# Designing a minibinder against a DUF2794 protein

A binder at this site has to solve two chemical problems at once: pairing with the backbone of an exposed β-strand, and covering the largely hydrophobic face of a neighbouring helix that is flanked by charged residues. The target is a DUF2794 domain-containing protein from Kiloniellaceae, possibly a single domain of it. Every structure and outcome here is computed, and no binding has been measured.

Target sequence: MSNLIDLSKKFPETKRTFSGQSKRNPKQIFFTQEEFRKILATYSDHVAKGEWKDYAIDCNSDKACFSIFRHSYENPIFQISKRKNSKYWEYALNTQHRTIKRSRELSTILNLLKDPLKLV

Starting binder, 67 residues: QIYFRLSVTFDENGIAEVYLKPNDDSEEVKKQIKKYLEIIEEVYLEMRKKFGKFRIEFSEELRELLQ

The predicted pose of the binder on its target:
């Protein structure tokens, strides 16, 4: 039976993987399932074209991030972030150097990524 | 601080590899990771149907964590 391929390393034993502080942790920010599906659909179009390769999802109490990499071991070329801003969710599209756009709507961010060469 | 990172990388053969680096194993984090993995499998299955190549694999430990 083929297993999932590990990147030369597994993560089962980060030494504190399942011993956390309790129910008093700050609420984490996640992309919803609908948001994640939309992000992955946009990503998959670019992977099929050979433009993008790796991605990572990072979540903490401050934000959720989806980072897009052209090559492994480089800085991300784009990052989509989601934060709580007072009473609404705010999404941002970032490069290494600047924020390209902020919006209350994820669709605005994803529409910009349909033609990433125009973001120069 | 990062509570978890879920990464997908491609190897030189075009196979997507998924790994997880959890810093928090609360039930909320586990539940969210399970949802993400289901969506990732769904998307990559569709990509494989369309393009004939994209395969995704999860480690056994990751599968056991999220069963």
């Amino acid at each position: 039976m083929s297993n999932l391929i590990d990147l030369s390393k597994k993560f089962p034993e980060t030494k504190r993987t399942f011993s956390g502080q309790s129910k008093r942790n700050p609420k984490q920010i996640f992309f919803t399932q609908e948001e994640f599906r939309k992000i992955l659909a946009t990503y998959s179009d670019h992977v099929a074209k050979g433009e993008w390769k790796d991605y990572a999802i990072d979540c903490n109490s401050d934000k959720a991030c989806f980072s897009i990499f052209r090559h492994s071991y480089e800085n991300p070329i784009f990052q989509i972030s989601k934060r709580k801003n007072s009473k609404y969710w705010e999404y941002a599209l970032n490069t290494q150097h600047r924020t390209i756009k902020r919006s209350r709507e994820l669709s605005t961010i994803l529409n910009l990524l349909k033609d990433p060469l125009k973001l120069v | 601080q990062i509570y978890f990172r879920l990464s997908v990388t491609f190897d030189e053969n075009g196979i997507a590899e998924v790994y997880l680096k959890p810093n928090d194993d609360s039930e909320e984090v586990k539940k969210q990771i399970k949802k993400y993995l289901e969506i990732i499998e769904e998307v990559y299955l569709e990509m494989r149907k369309k393009f004939g190549k994209f395969r995704i694999e999860f480690s056994e430990e990751l599968r056991e964590l999220l069963q």

The binder's first strand pairs with target Y55, I57 and C59, while its first helix lies across target F36, R37, L40 and S44. Each round mutates the incumbent, the best design so far, and is compared with it.

## Round 1: S7E/Y44H

S7E/Y44H outperforms the starting design in silico and becomes the incumbent. On the binder's helix, Y44 packs against target Y55, whereas H44 hydrogen-bonds to it. Strand position 7 only grazes target Y55 and A56 as either serine or glutamate. The pose shifts, and binder R5 leaves target A56. The new hydrogen bond is a plausible source of the gain, but the mutations are not tested separately.

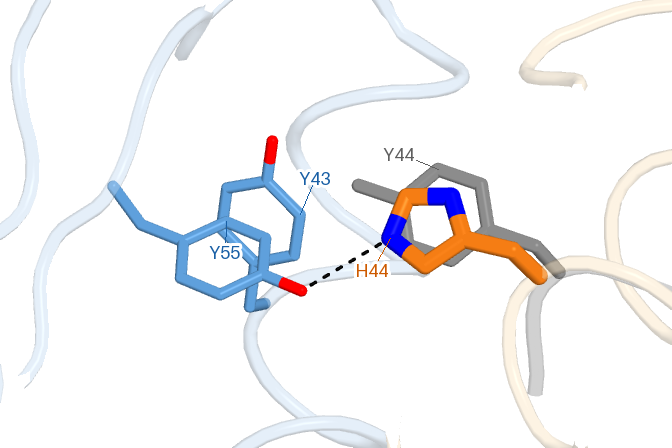
Y44H beside target Y43 and Y55, with the old side chain gray, the new one orange and target residues blue. Dashes in these pictures mark polar contacts in a single prediction; the text counts only contacts that most of the models share.

## Round 2: L6W

L6W ranks far worse and is discarded. Binder L6, midway along the pairing strand, packs on target I57 and hydrogen-bonds to its backbone. Tryptophan loses both interactions and lies against target Y55 instead. The pose moves and binder H44 loses its hydrogen bond, suggesting that the indole is too large to fit between the paired strands and helices.

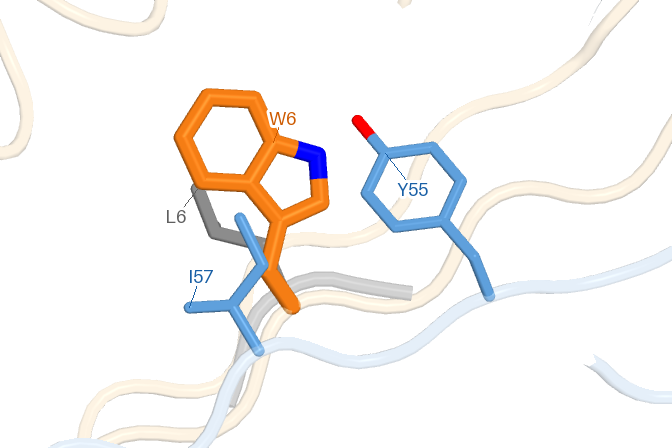
L6W with target Y55 and I57, the old binder overlaid on the new pose.

## Round 3: F54L

The predicted effect of F54L is negative, so phenylalanine stays. From the loop after the binder's helix, F54 covers target V47 and A48, but leucine only brushes V47. The pose shifts, and a new contact between binder E17 and target L4 does not compensate. These small hydrophobic target residues probably need the reach of the ring.

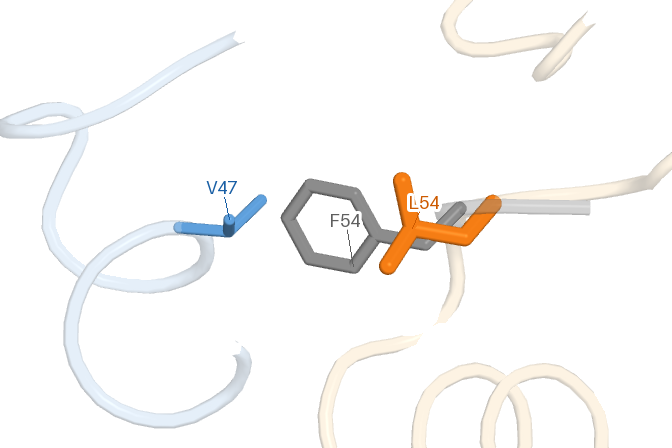
F54L with target V47, the old binder overlaid on the new pose.

## Round 4: F51L

F51L is predicted to be tolerated, with no gain, and the incumbent stands. At the end of the binder's helix, leucine packs on target A48 as phenylalanine does, although binder F54 loses its own contact with A48. A medium-sized hydrophobic side chain seems sufficient here.

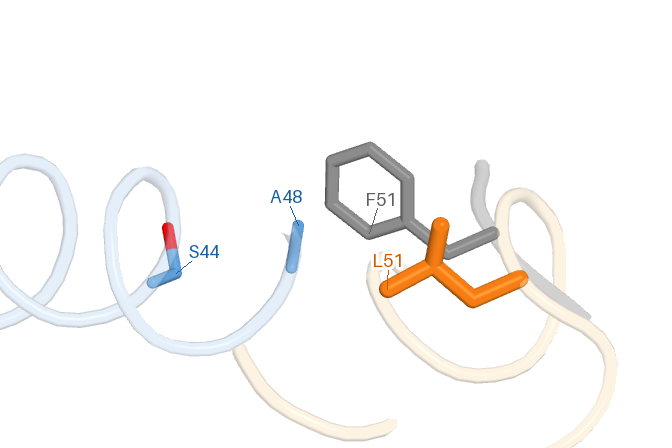
F51L near target S44 and A48.

## Round 5: Y36K/E42K

Y36K/E42K underperforms by a wide margin in silico and is dropped. Y36 on the binder's helix packs on target F36 and I57 and hydrogen-bonds to the backbone of target F31. Lysine gives these up for target Q28, F30 and C59. Binder E42 loses its salt bridge with target R37, and K42 lies against target Q33.

The pose rearranges, with binder I39 moving from target F36 to F30. A charged side chain is a poor substitute for a ring among hydrophobic residues, but the charge reversal at 42 could also contribute.

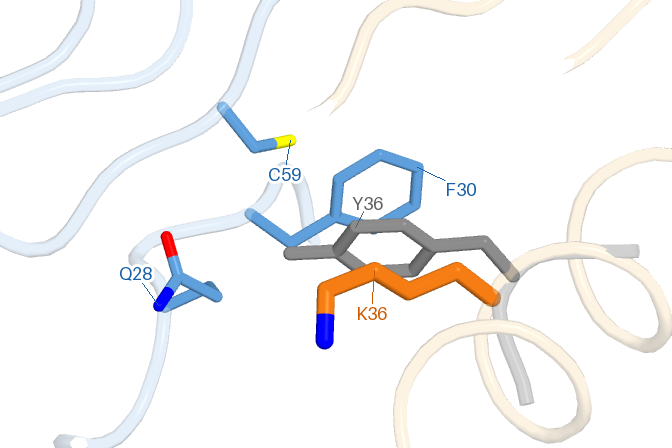
Y36K with target Q28, F30 and C59, the old binder overlaid on the new pose.

## Round 6: Y3N/Q32M

Y3N/Q32M ranks level with the incumbent and is not kept. Near the start of the binder's strand, Y3 packs on target Q28, C59, N60 and S61 and pairs with the C59 backbone. Asparagine retains only glancing contact. On the helix, M32 rests on target F30 as Q32 does. Binder E28 and V29 pick up target F30 and Q28, respectively, which may offset the loss.

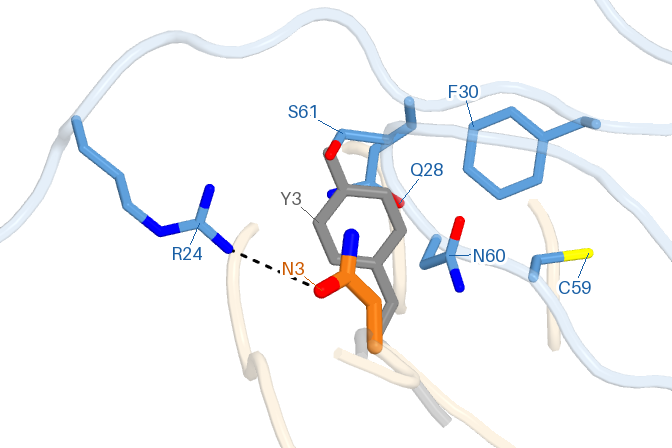
Y3N among target Q28, F30, C59, N60 and S61.

## Round 7: V8W

V8W is predicted to be severely damaging, and valine remains. Both side chains pack on target Y55, and the backbone pairing survives. The losses are elsewhere: binder F10 leaves target K53, and binder F54 leaves target V47 and A48. The bulky indole may wedge this end of the interface apart.

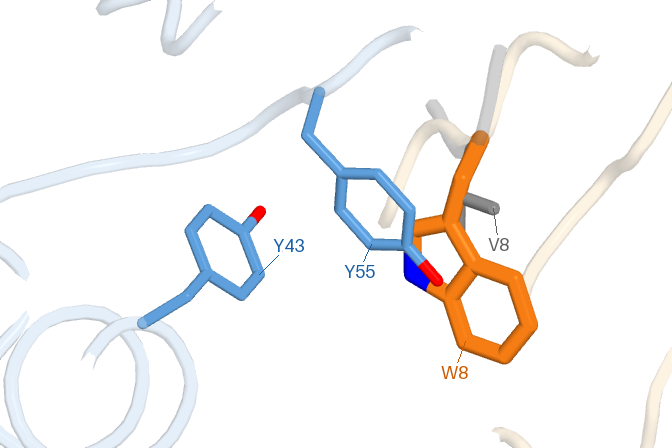
V8W with target Y43 and Y55, the old binder overlaid on the new pose.

## Round 8: K35W

K35W makes no appreciable difference in silico, so the incumbent is unchanged. Lysine and tryptophan at this binder helix position both pack on target Q33. The position seems to have room to spare, with little to gain from placing more hydrophobic surface against a polar partner.

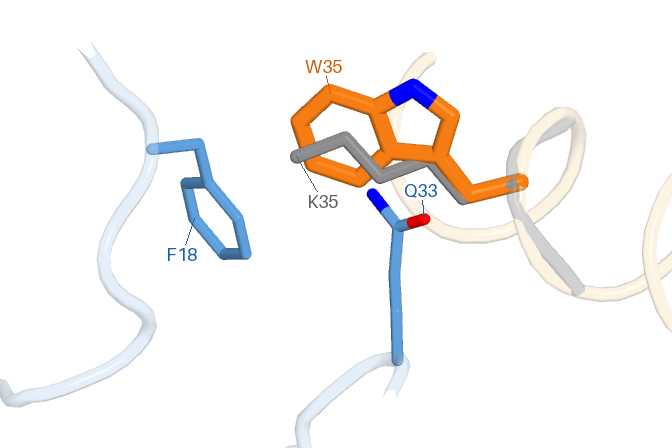
K35W near target F18 and Q33.

## Round 9: F4E

F4E ranks worse and is set aside. Glutamate keeps the binder strand's backbone bond to target C59 but loses phenylalanine's packing on target F30 and C59. Added contacts elsewhere, including binder Y36 on target F30, do not recover the loss. A carboxylate is probably ill suited to this nonpolar patch.

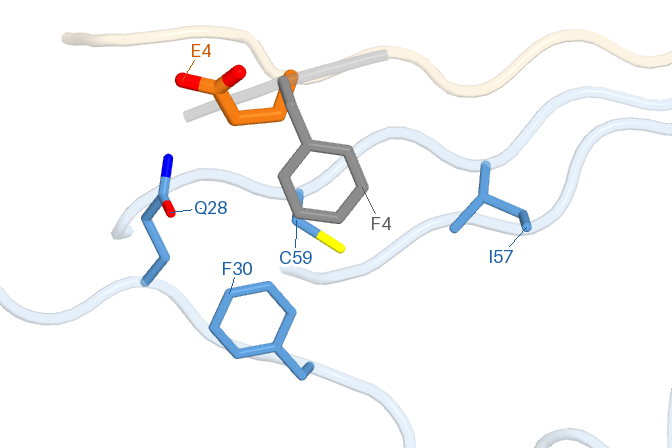
F4E with target Q28, F30, I57 and C59.

## Round 10: F4R/F54A

For F4R/F54A the predicted effect is negative, and neither mutation is retained. Like glutamate, arginine at binder position 4 keeps the backbone pairing but loses the packing on target F30 and C59. In the binder's loop, A54 no longer reaches target V47 or A48. Both losses echo earlier single mutations, though their shares cannot be separated here.

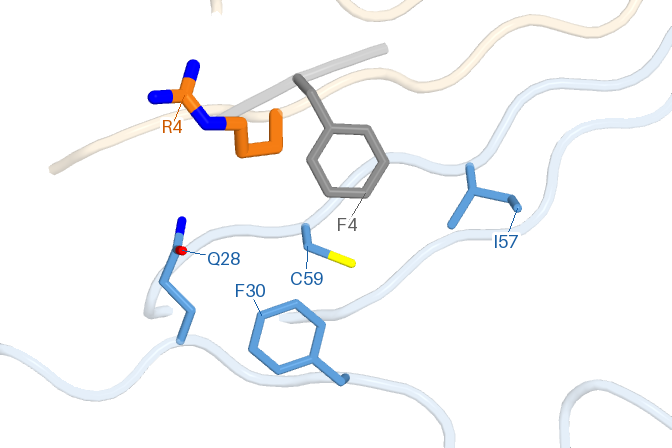
F4R with target Q28, F30, I57 and C59.

## Round 11: Y3R/L6Y

Y3R/L6Y ranks far below the incumbent and is rejected. Binder R3 gains a salt bridge with target D58 and still touches N60, but loses the backbone bond to C59. Binder Y6 stays paired with target I57 without packing on it.

In the shifted pose, binder V8 unpairs from target Y55, and binder Y36 leaves target F36. Together with round 2, this suggests that a large ring at position 6 disturbs the strand, although R3 may share the responsibility.

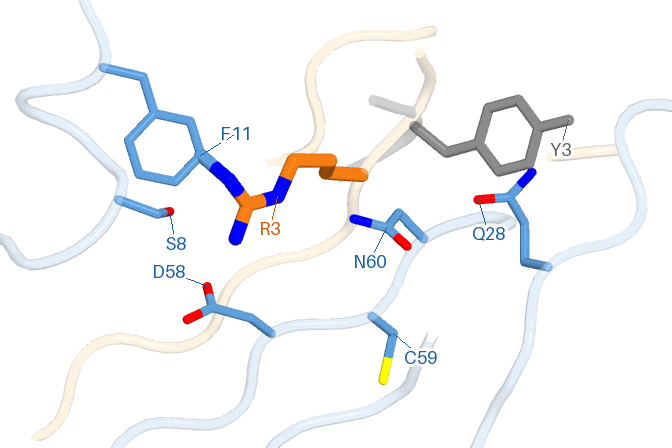
Y3R with target Q28, D58, C59 and N60, the old binder overlaid on the new pose.

## Round 12: F4L/H44Y

F4L/H44Y underperforms in silico, leaving the incumbent in place. Binder L4 preserves the contacts with target F30 and C59, while the return to Y44 trades the hydrogen bond to target Y55 for packing. This is consistent with histidine being useful at 44, but leucine may also cover F30 less fully than phenylalanine does.

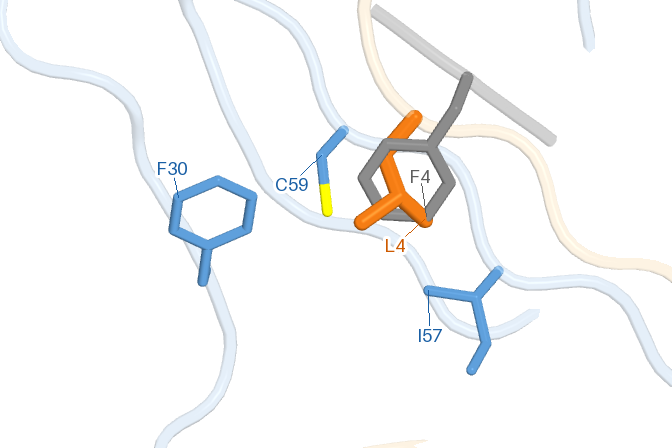
F4L with target F30, I57 and C59.

## Round 13: Y3L/T9K

Y3L/T9K is predicted to be advantageous and becomes the incumbent. Binder L3 keeps the backbone bond to target C59 and the packing on Q28, C59 and N60, while exchanging target S61 for F30. Further along the strand, K9 packs on target D54 as threonine does. The added hydrophobic contact could help, as could a positive charge near D54, although no salt bridge is seen. Neither mutation can be credited alone.

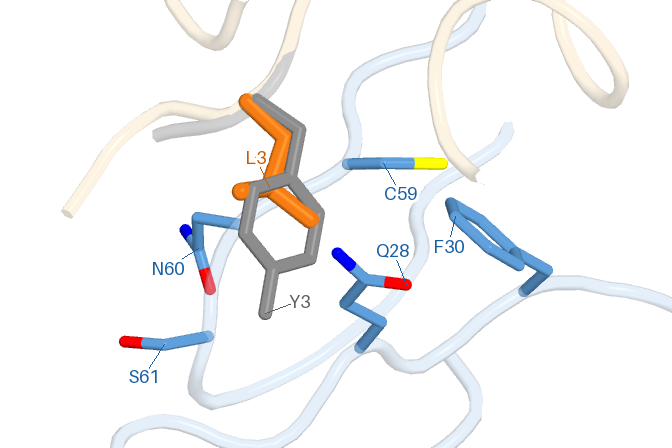
Y3L among target Q28, F30, C59, N60 and S61.

## Round 14: F10L

F10L ranks better and is carried forward. At the end of the binder's strand, both residues pack on target K53 and make a backbone hydrogen bond with target D54. The unchanged contacts do not explain the gain, though the smaller side chain may fit more easily.

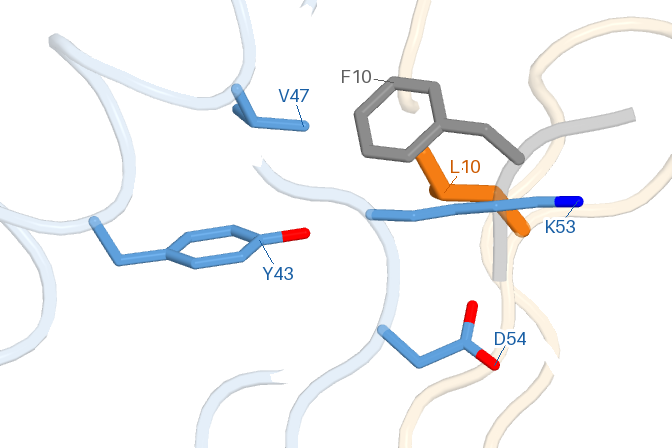
F10L with target Y43, V47, K53 and D54.

## Round 15: L3A/E42R

L3A/E42R is predicted to be neutral and is not adopted. Binder A3 keeps the C59 backbone bond but packs only on target Q28. Binder R42 loses the salt bridge with target R37 and finds no lasting partner. The pose shifts, binder Q1 loses its hydrogen bonds to target S61, and binder E28 gains target F30.

That these losses cost so little is not clear from the contacts. The salt bridge appears dispensable here, which points toward Y36K as the likelier problem in round 5.

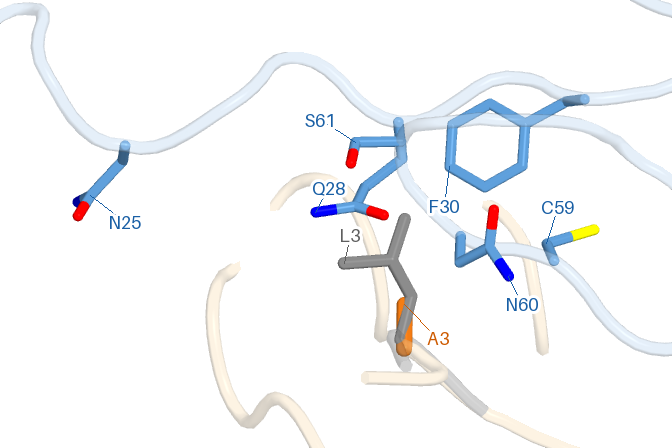
L3A among target Q28, F30, C59, N60 and S61.

## Round 16: L10Y

L10Y underperforms heavily in silico, so leucine stays. Tyrosine keeps the contacts with target K53 and D54 and adds target Y43, and binder K50 gains a salt bridge with target D45. However, binder H44 loses its hydrogen bond to target Y55, and binder Y36 stops packing on target F31. With leucine also ahead of phenylalanine, an aromatic ring at position 10 may crowd the interface.

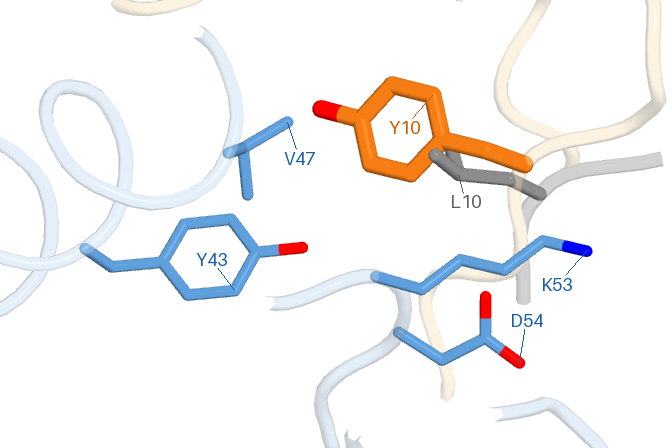
L10Y with target Y43, V47, K53 and D54.

## The best design

The round 14 design, Y3L/S7E/T9K/F10L/Y44H, is the best overall. It ranks far better than the start, and its interface is predicted with confidence.

Final sequence: QILFRLEVKLDENGIAEVYLKPNDDSEEVKKQIKKYLEIIEEVHLEMRKKFGKFRIEFSEELRELLQ

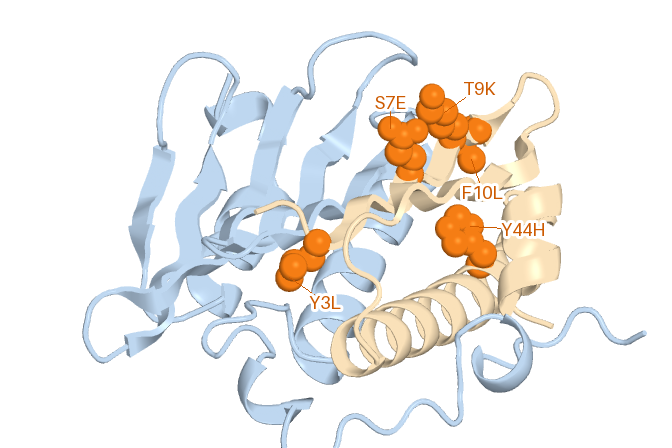
The final complex, with the target pale blue, the binder pale orange and side chains that differ from the start as orange spheres.

## What this target wants

The predictions favor a binder strand that stays paired with target Y55, I57 and C59 and carries modest hydrophobic side chains: leucine at 6, valine at 8 and leucine at 10. Designs with tryptophan or tyrosine at these positions all rank far worse, even when they add contacts.

Rings are favored elsewhere: binder F4 against target F30 and C59, binder F54 over target V47 and A48, and probably binder Y36 against target F31, F36 and I57. Charge at 4 or 36 and smaller side chains at 54 are best avoided. Binder H44, hydrogen-bonded to target Y55, is worth keeping, though its effect is never isolated. Binder I39, I40 and V43 cover the target helix but remain untested.

Binder positions 3, 32, 35, 42 and 51 each accept a substitution without a predicted penalty, in some cases as part of a pair. Overall, the predictions reward side chains that fit without disturbing the strand pairing or the packing around it.